The target was a thioredoxin from Methanosarcinaceae.

Target sequence: MSKMDDLEAIRKKRLQELQRSLEARQYPAEPVVVTDTGFNQFISQYPLVVIDCWAQWCAPCRMLSPTIDQLASELQGKIVFGKLDTDHNPKTAQNMGISSIPTLLVFRQGHLVDRISGALPKQPLLQRLTPFIY

Starting nanobody binder, numbered sequentially: QVQLVESGGGLVQAGGSLRLSCAASGYTLSSYSMGWFRQAPGKEREGVAAMRVKSGYPLYADSVKGRFTISRDKGKNTVYLQMDSLKPEDTATYYCAAIRFTPYRYEILQWGQGTQVTVSS

Folding the sequences together gives this model.
């Protein structure tokens, strides 16, 4: 590959990386609070949505919350995260068949494609979610 | 006076079952959300299962999913926790609680005194 071709490839890659960064800033960088009323609109609003179903009495749910916050920022533009308090939003919990918490619901284009039960550490959770991104 | 009294705890081998009961006096249990909590030595008290008053819909901590079942008997003013496939990790003091949910948090209105569950290997 000529030296001029190498420089053009580097420049093209840098432009593509900048474009992706600018597009990602259009998406939420923090988890969105989701309720019974707004649930269906939220899961359809973005191509890939993950809902953290939790309750205050659930200690593992509270331990998972910082991980969800970190992933929402790191995966801005790739995954939009929401948080659903199952105690205050029982209609969605019942309609989605949530029987245990924490549970993550993964939606692609408004359709449920995965359920992740339990509080996974960050890296196993990221490994579970990565196939939906790429 | 309002009291919650747990019973049904004991020593059981791993893989075994126990049924905890929580009887109330001074409360109509069907008028309140109810929960079971547990506390192992050296650990903080954690929620295990809860049942909302309005819907009666049960929710479980993931660690007990498929093994524990919360239910209530309105005629006896009693809430139960059926515990199957018990593991040594389930060893703890188990507490019944009457709960009020507010828009921002839950409040424990009353704790029971606790019943010990010990699961041997």
């Amino acid at each position: 590959m000529s030296k001029m071709d190498d420089l053009e490839a580097i420049r093209k890659k840098r432009l593509q990386e900048l474009q992706r960064s600018l597009e990602a800033r259009q998406y939420p960088a923090e988890p969105v609070v989701v309720t019974d009323t707004g649930f269906n609109q939220f899961i359809s609003q973005y191509p890939l949505v993950v809902i953290d179903c939790w309750a205050q009495w659930c200690a593992p749910c509270r331990m998972l919350s910082p991980t969800i916050d970190q992933l929402a920022s790191e995966l801005q533009g790739k995954i939009v995260f929401g948080k659903l308090d199952t105690d205050h939003n029982p209609k969605t919990a019942q309609n989605m068949g949530i029987s245990s918490i924490p549970t993550l619901l993964v939606f692609r284009q408004g359709h449920l494609v995965d359920r992740i039960s339990g509080a996974l550490p960050k890296q196993p959770l990221l490994q579970r979610l990565t196939p939906f991104i790429y | 006076q309002v009291q919650l009294v747990e019973s049904g705890g004991g020593l059981v081998q791993a893989g075994g079952s126990l049924r905890l009961s929580c009887a109330a006096s001074g409360y109509t249990l069907s008028s309140y959300s109810m929960g079971w909590f547990r506390q192992a030595p050296g650990k903080e008290r954690e929620g295990v299962a809860a049942m909302r008053v309005k819907s009666g819909y049960p929710l479980y901590a993931d660690s007990v999913k498929g093994r524990f079942t919360i239910s209530r008997d309105k005629g006896k003013n009693t809430v139960y926790l059926q515990m199957d496939s018990l593991k040594p990790e389930d060893t703890a003091t188990y507490y019944c609680a009457a709960i009020r949910f507010t828009p921002y948090r839950y409040e424990i209105l009353q704790w029971g005194q606790g019943t010990q569950v010990t699961v041997s290997s």

All structures and binding effects described here are computational predictions, not measurements.

## Variant 1

Incorporating P103Y into the binder's CDR3 was predicted to leave affinity essentially unchanged. Proline only grazed target H88, and tyrosine did the same despite its larger ring. The starting design remained the parent.

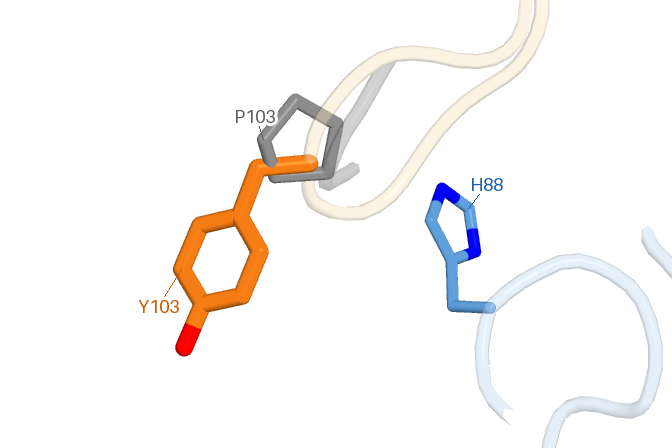
P103Y near target H88, with the old side chain in gray, the new one in orange and the target in blue. The close-ups each come from a single predicted structure, whose polar contacts are dashed; only those that persist from model to model count as bonds in the text.

## Variant 2

The predicted consequence of Y57T, in CDR2, was greatly weakened binding. Tyrosine had packed against target A93 and Q94, in a helix, and target I98, in a loop, while hydrogen bonding to the I98 backbone. With threonine, no reliable pose emerged, probably because the short side chain could not span these residues.

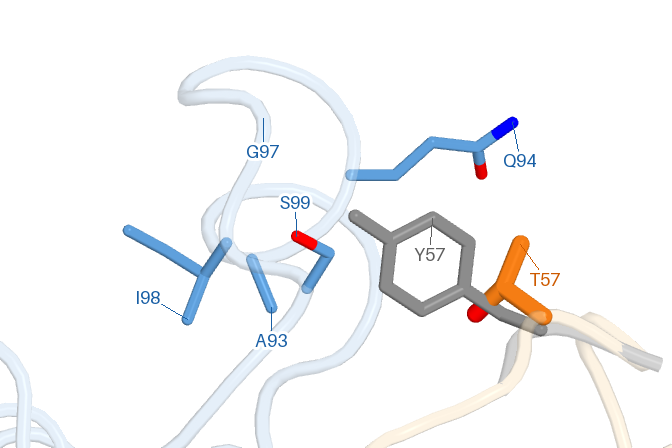
Y57T with target A93, Q94 and I98.

## Variant 3

The modeled outcome for A50L+Y57E, relative to the parent, was a large loss. In CDR2, alanine had rested against target W57, and tyrosine against target A93, Q94 and I98. The variant could not be placed with confidence. Losing the aromatic ring may have sufficed, so the effect of leucine remained unknown.

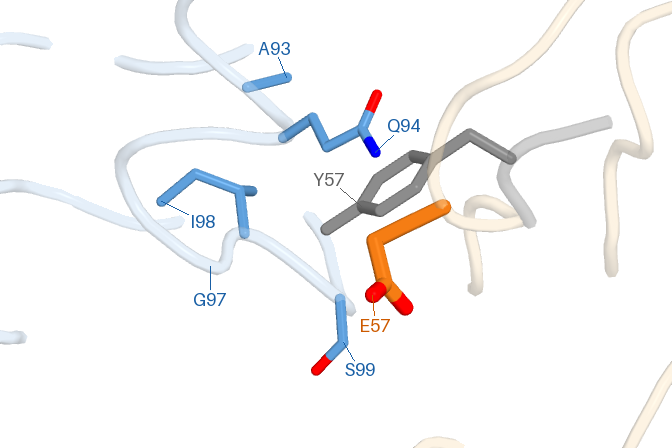
Y57E, overlaid on the parent's pose, with target A93, Q94 and I98.

## Variant 4

Incorporating A50L+Y57A+L59Q+T102L was predicted to reduce affinity sharply. Besides repeating A50L and removing the tyrosine, it replaced a CDR2 leucine that packed on target W57, T86, I98 and S99, and a CDR3 threonine whose backbone hydrogen bonded to target H88. No dependable pose was found, and the individual effects could not be separated.

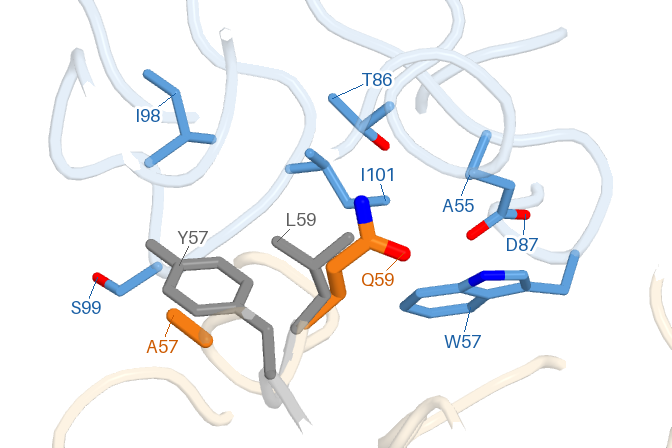
L59Q and Y57A, overlaid on the parent's pose, with target W57, T86, I98 and S99.

## Variant 5

The predicted consequence of R52I+F101S+P103Y+R105S was strengthened binding, and this variant became the parent. In CDR2, isoleucine kept arginine's contact with target D87 and added target P90, whose nonpolar ring suits an aliphatic partner. In CDR3, F101S exchanged packing on target W57 and D87 for a backbone hydrogen bond to target H88, against which binder Y103 now packed.

Binder S105 made no lasting contact, and the backbone hydrogen bonds from binder positions 105 and 106 to target Q56 disappeared. The loop may have settled toward target H88, but no single mutation could be credited.

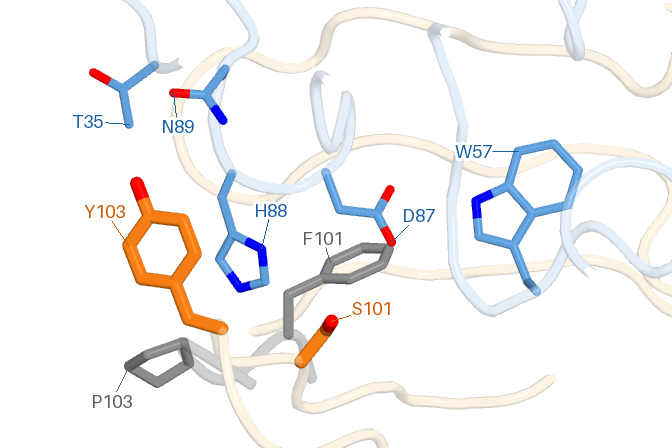
F101S and P103Y with target W57, D87 and H88.

## Variant 6

The modeled outcome for S101I, compared with the new parent, was a large loss. Serine had hydrogen bonded through its backbone to target H88, whereas isoleucine gave no reliable pose. Its branched side chain may have disturbed the rearranged loop, although phenylalanine had fitted here in the starting design.

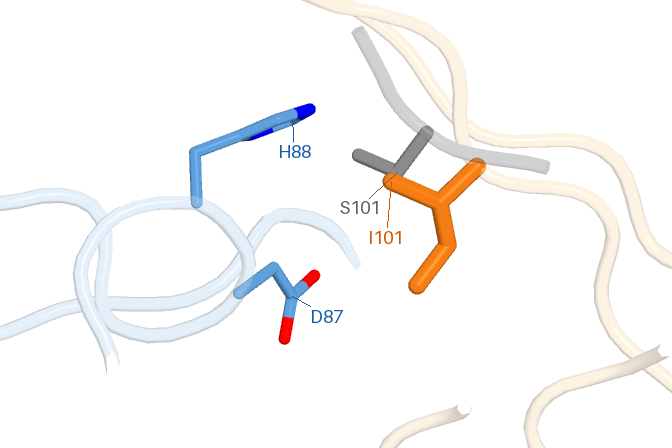
S101I with target D87 and H88.

## Variant 7

Incorporating Y103Q+Y106S into CDR3 was predicted to reduce affinity greatly. Glutamine only brushed target H88, where tyrosine had packed. Serine replaced packing on target Q56 and W57 with a hydrogen bond to target D87, and binder S101 lost its backbone bond to target H88. The new polar contact apparently could not compensate for the lost ring surfaces.

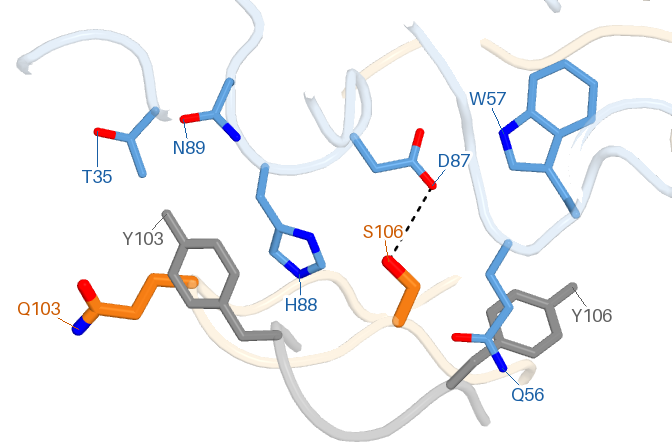
Y106S and Y103Q with target Q56, W57, D87 and H88.

## Variant 8

The predicted consequence of Y106P was much weaker binding. Proline retained tyrosine's contact with target Q56 but not with target W57. Binder S101 gained a hydrogen bond to target D87, while binder T102 lost its backbone bond to target H88. Both the uncovered tryptophan and proline's constraint on the loop may have contributed.

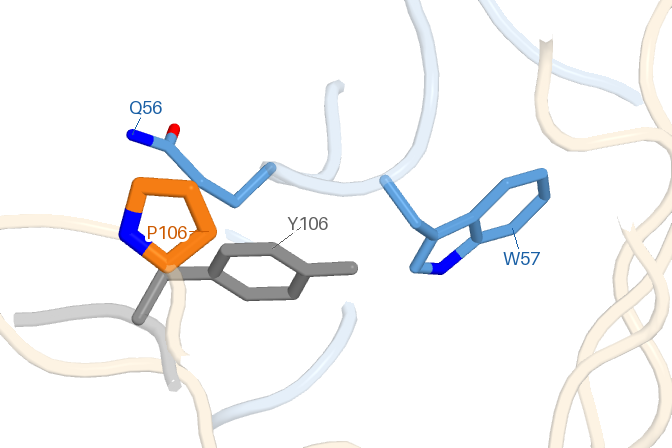
Y106P with target Q56 and W57.

## Variant 9

The modeled outcome for S55L+P58S+Y103F+Y106N, against the parent, was a large loss. The original CDR2 residues had lightly touched target P90 and S99, respectively, while the CDR3 tyrosines had packed on target H88 and on target Q56 and W57. Without a trustworthy pose, the loss could not be traced to any one mutation.

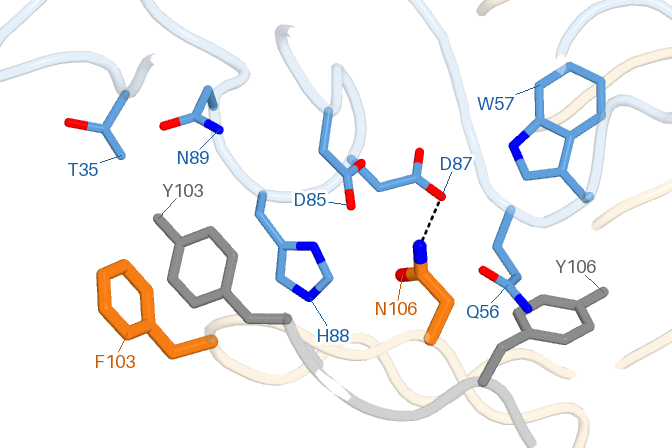
Y106N and Y103F with target Q56, W57 and H88.

## Variant 10

Incorporating P58S alone was predicted to lower affinity sharply. Proline had only skimmed target S99, and serine made no persistent contact. However, hydrogen bonds from binder Y57 to the target A93 backbone and from the binder S101 backbone to target H88 were lost, although that serine now packed on the histidine. Proline's rigidity may have held the neighboring binder Y57 and L59 in place.

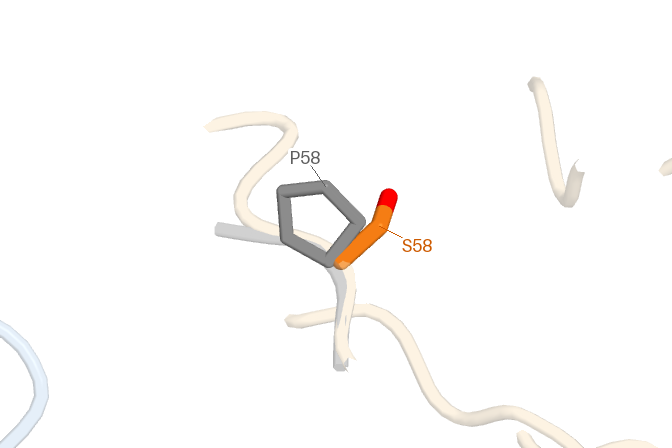
P58S, with no target residue close enough to be drawn.

## Variant 11

The predicted consequence of A50Y+P58G+Y103L+Y106F was weakened binding. Tyrosine at binder position 50 kept alanine's contact with target W57 and also reached target D87. Glycine, like proline, grazed target S99, and phenylalanine preserved packing on target Q56 and W57. Leucine largely gave up the packing on target H88. That change or a more flexible CDR2 could have explained the decline.

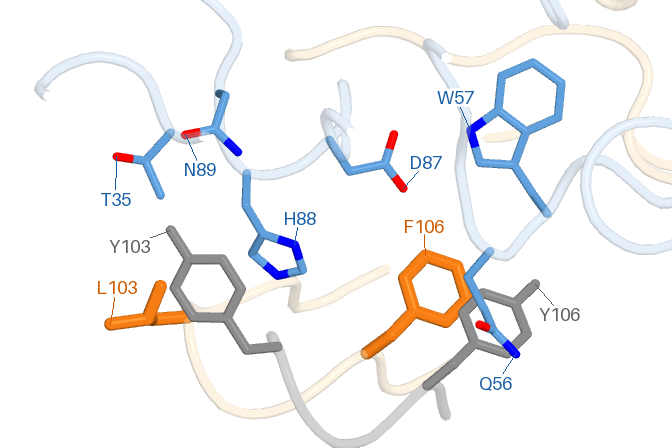
Y106F and Y103L with target Q56, W57 and H88.

## Variant 12

The modeled outcome for L59Q, relative to the parent, was a large loss. Of leucine's packing on target W57, T86, I98 and S99, glutamine retained only W57, though it hydrogen bonded to the target I98 backbone. The pose shifted, separating binder I52 from target P90 and breaking the binder S101 backbone bond to target H88. A polar amide seemed poorly suited to this largely hydrophobic site.

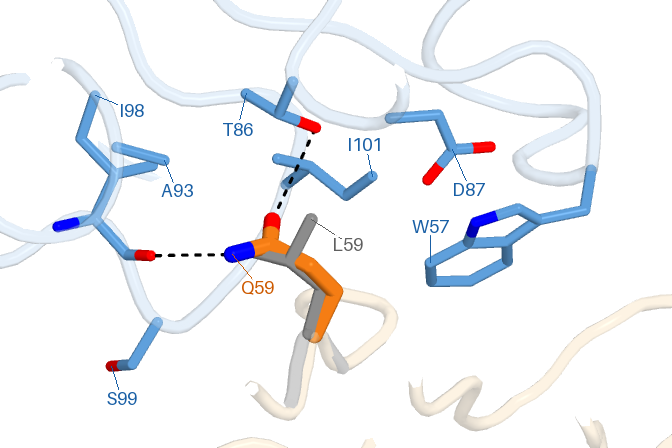
L59Q with target W57, T86, I98 and S99.

## Variant 13

Incorporating L59E was predicted to reduce affinity greatly. No credible pose was obtained once glutamate replaced the leucine lying between target W57 and I98. Burying a carboxylate among such nonpolar groups would probably carry a high desolvation cost.

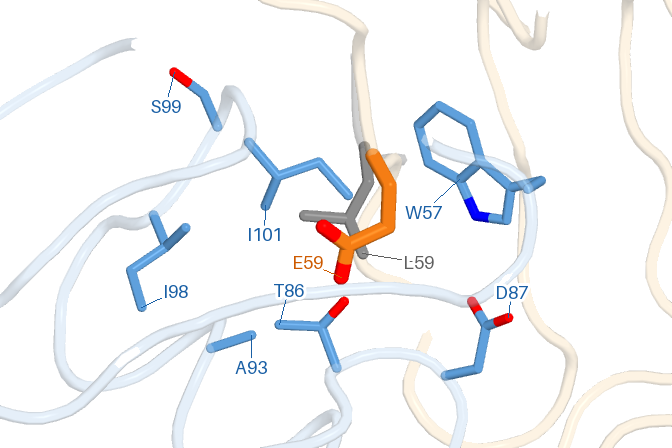
L59E, overlaid on the parent's pose, with target W57, T86, I98 and S99.

## Variant 14

The predicted consequence of L59M was strengthened binding, and the mutation was carried forward. Methionine kept all of leucine's contacts and extended to target S100 and I101. Its longer, flexible side chain appeared to fill the site more completely while remaining nonpolar.

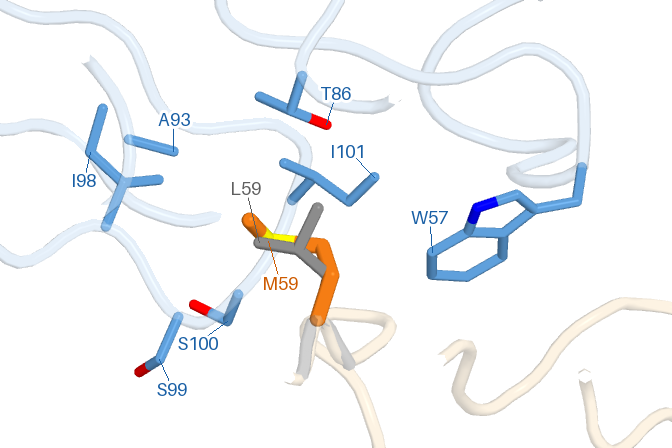
L59M with target W57, T86, I98, S99, S100 and I101.

## Variant 15

The modeled outcome for A50G+S55T, against the updated parent, was a large loss. Glycine lost most of alanine's packing on target W57, and threonine lost serine's slight contact with target P90. Binder S101 also lost a hydrogen bond to target H88. Removing the methyl group may have left a gap beside the tryptophan, but neither mutation was examined alone.

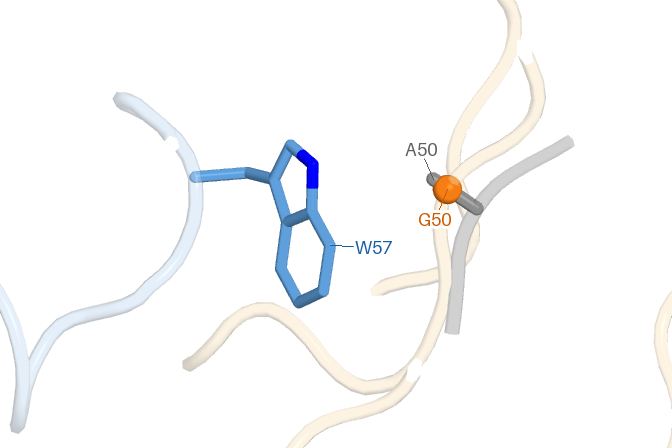
A50G with target W57.

## Variant 16

Incorporating I99F+Y104T into CDR3 was predicted to boost affinity, and this variant became the parent. Neither original residue had made steady contact with the target. Phenylalanine now lightly touched target W57 and D87, and the threonine backbone hydrogen bonded to target Q56. Packing on target P90 passed from binder I52 to binder S55, and binder Y57 lost its bond to the target A93 backbone. The gain may have reflected a better-seated CDR3, with either mutation or both responsible.

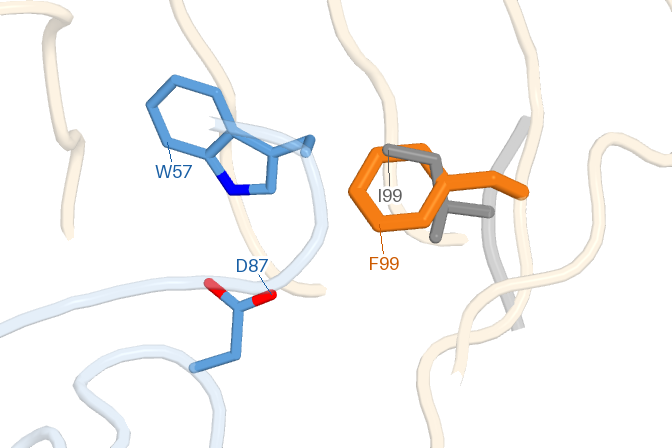
I99F with target W57 and D87.

## Variant 17

The predicted consequence of S101L was greatly weakened binding. In this parent, serine hydrogen bonded to target D87 and, through its backbone, to target H88. Leucine, like isoleucine earlier, yielded no reliable pose, suggesting that the remodeled loop suited a small polar residue at this spot.

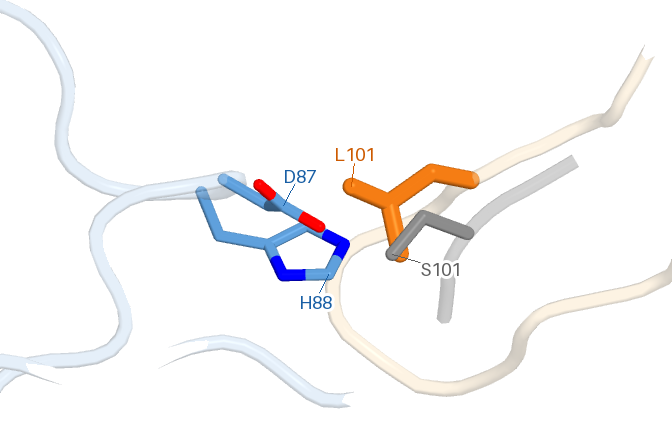
S101L, overlaid on the parent's pose, with target D87 and H88.

## Variant 18

The modeled outcome for I52L+Y106I, compared with the parent, was no appreciable change, and the parent was retained. Leucine kept the contact with target D87 and added target P90, while isoleucine packed on target W57 but no longer on Q56. Binder Y57 regained its bond to the target A93 backbone and binder S101 packed on target Q56, but binder T104 lost its backbone bond there. These changes may have offset one another.

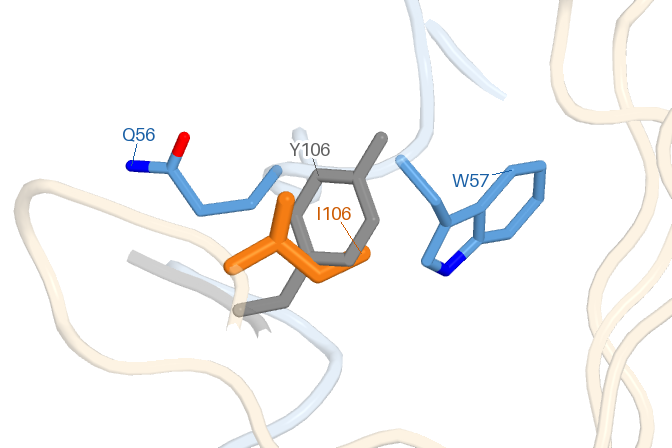
Y106I with target Q56 and W57.

## Final design and target preferences

Variant 16 was the best design, predicted to bind far better than the start, with a confidently modeled interface. It carried R52I+L59M+I99F+F101S+P103Y+Y104T+R105S.

Final sequence: QVQLVESGGGLVQAGGSLRLSCAASGYTLSSYSMGWFRQAPGKEREGVAAMIVKSGYPMYADSVKGRFTISRDKGKNTVYLQMDSLKPEDTATYYCAAFRSTYTSYEILQWGQGTQVTVSS

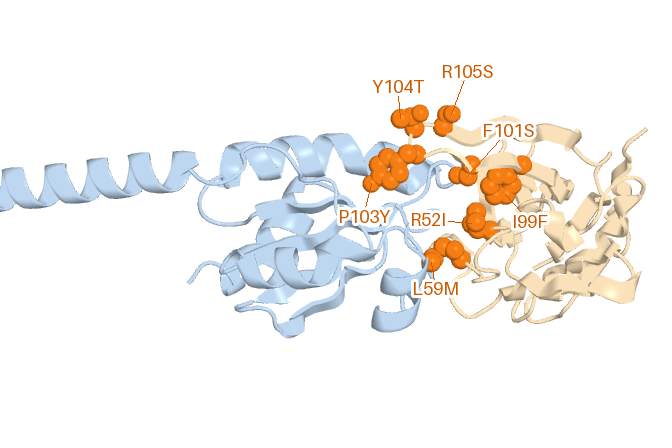
The final complex, with the target in pale blue, the binder in pale orange and side chains that differ from the start as orange spheres.

The predictions favored nonpolar packing around target W57, supplied by binder F37, A50, M59 and Y106. Methionine was the best residue tried at binder position 59. Position 106 appeared to need a hydrophobic side chain that reached the tryptophan, though not necessarily an aromatic one. Binder Y57 bridged target A93, Q94 and I98, probably supported by binder P58.

Around target D87 and H88, the models favored an aliphatic residue at binder position 52, serine at 101 and tyrosine at 103, which finally packed on target V33, D85 and H88. The binder T104 backbone engaged target Q56. Unmutated framework residues completed the interface: binder Y60 and D62 formed backbone hydrogen bonds along target S99 and I101, and binder K65 hydrogen bonded to target S117.

The predictions disfavored replacing binder Y57, exchanging P58 for serine, placing glutamine or glutamate at binder position 59, and introducing leucine or isoleucine at 101 or proline at 106. Variants that traded nonpolar packing around target W57 for a new hydrogen bond were predicted to bind much more weakly when the change involved binder position 59 or 106.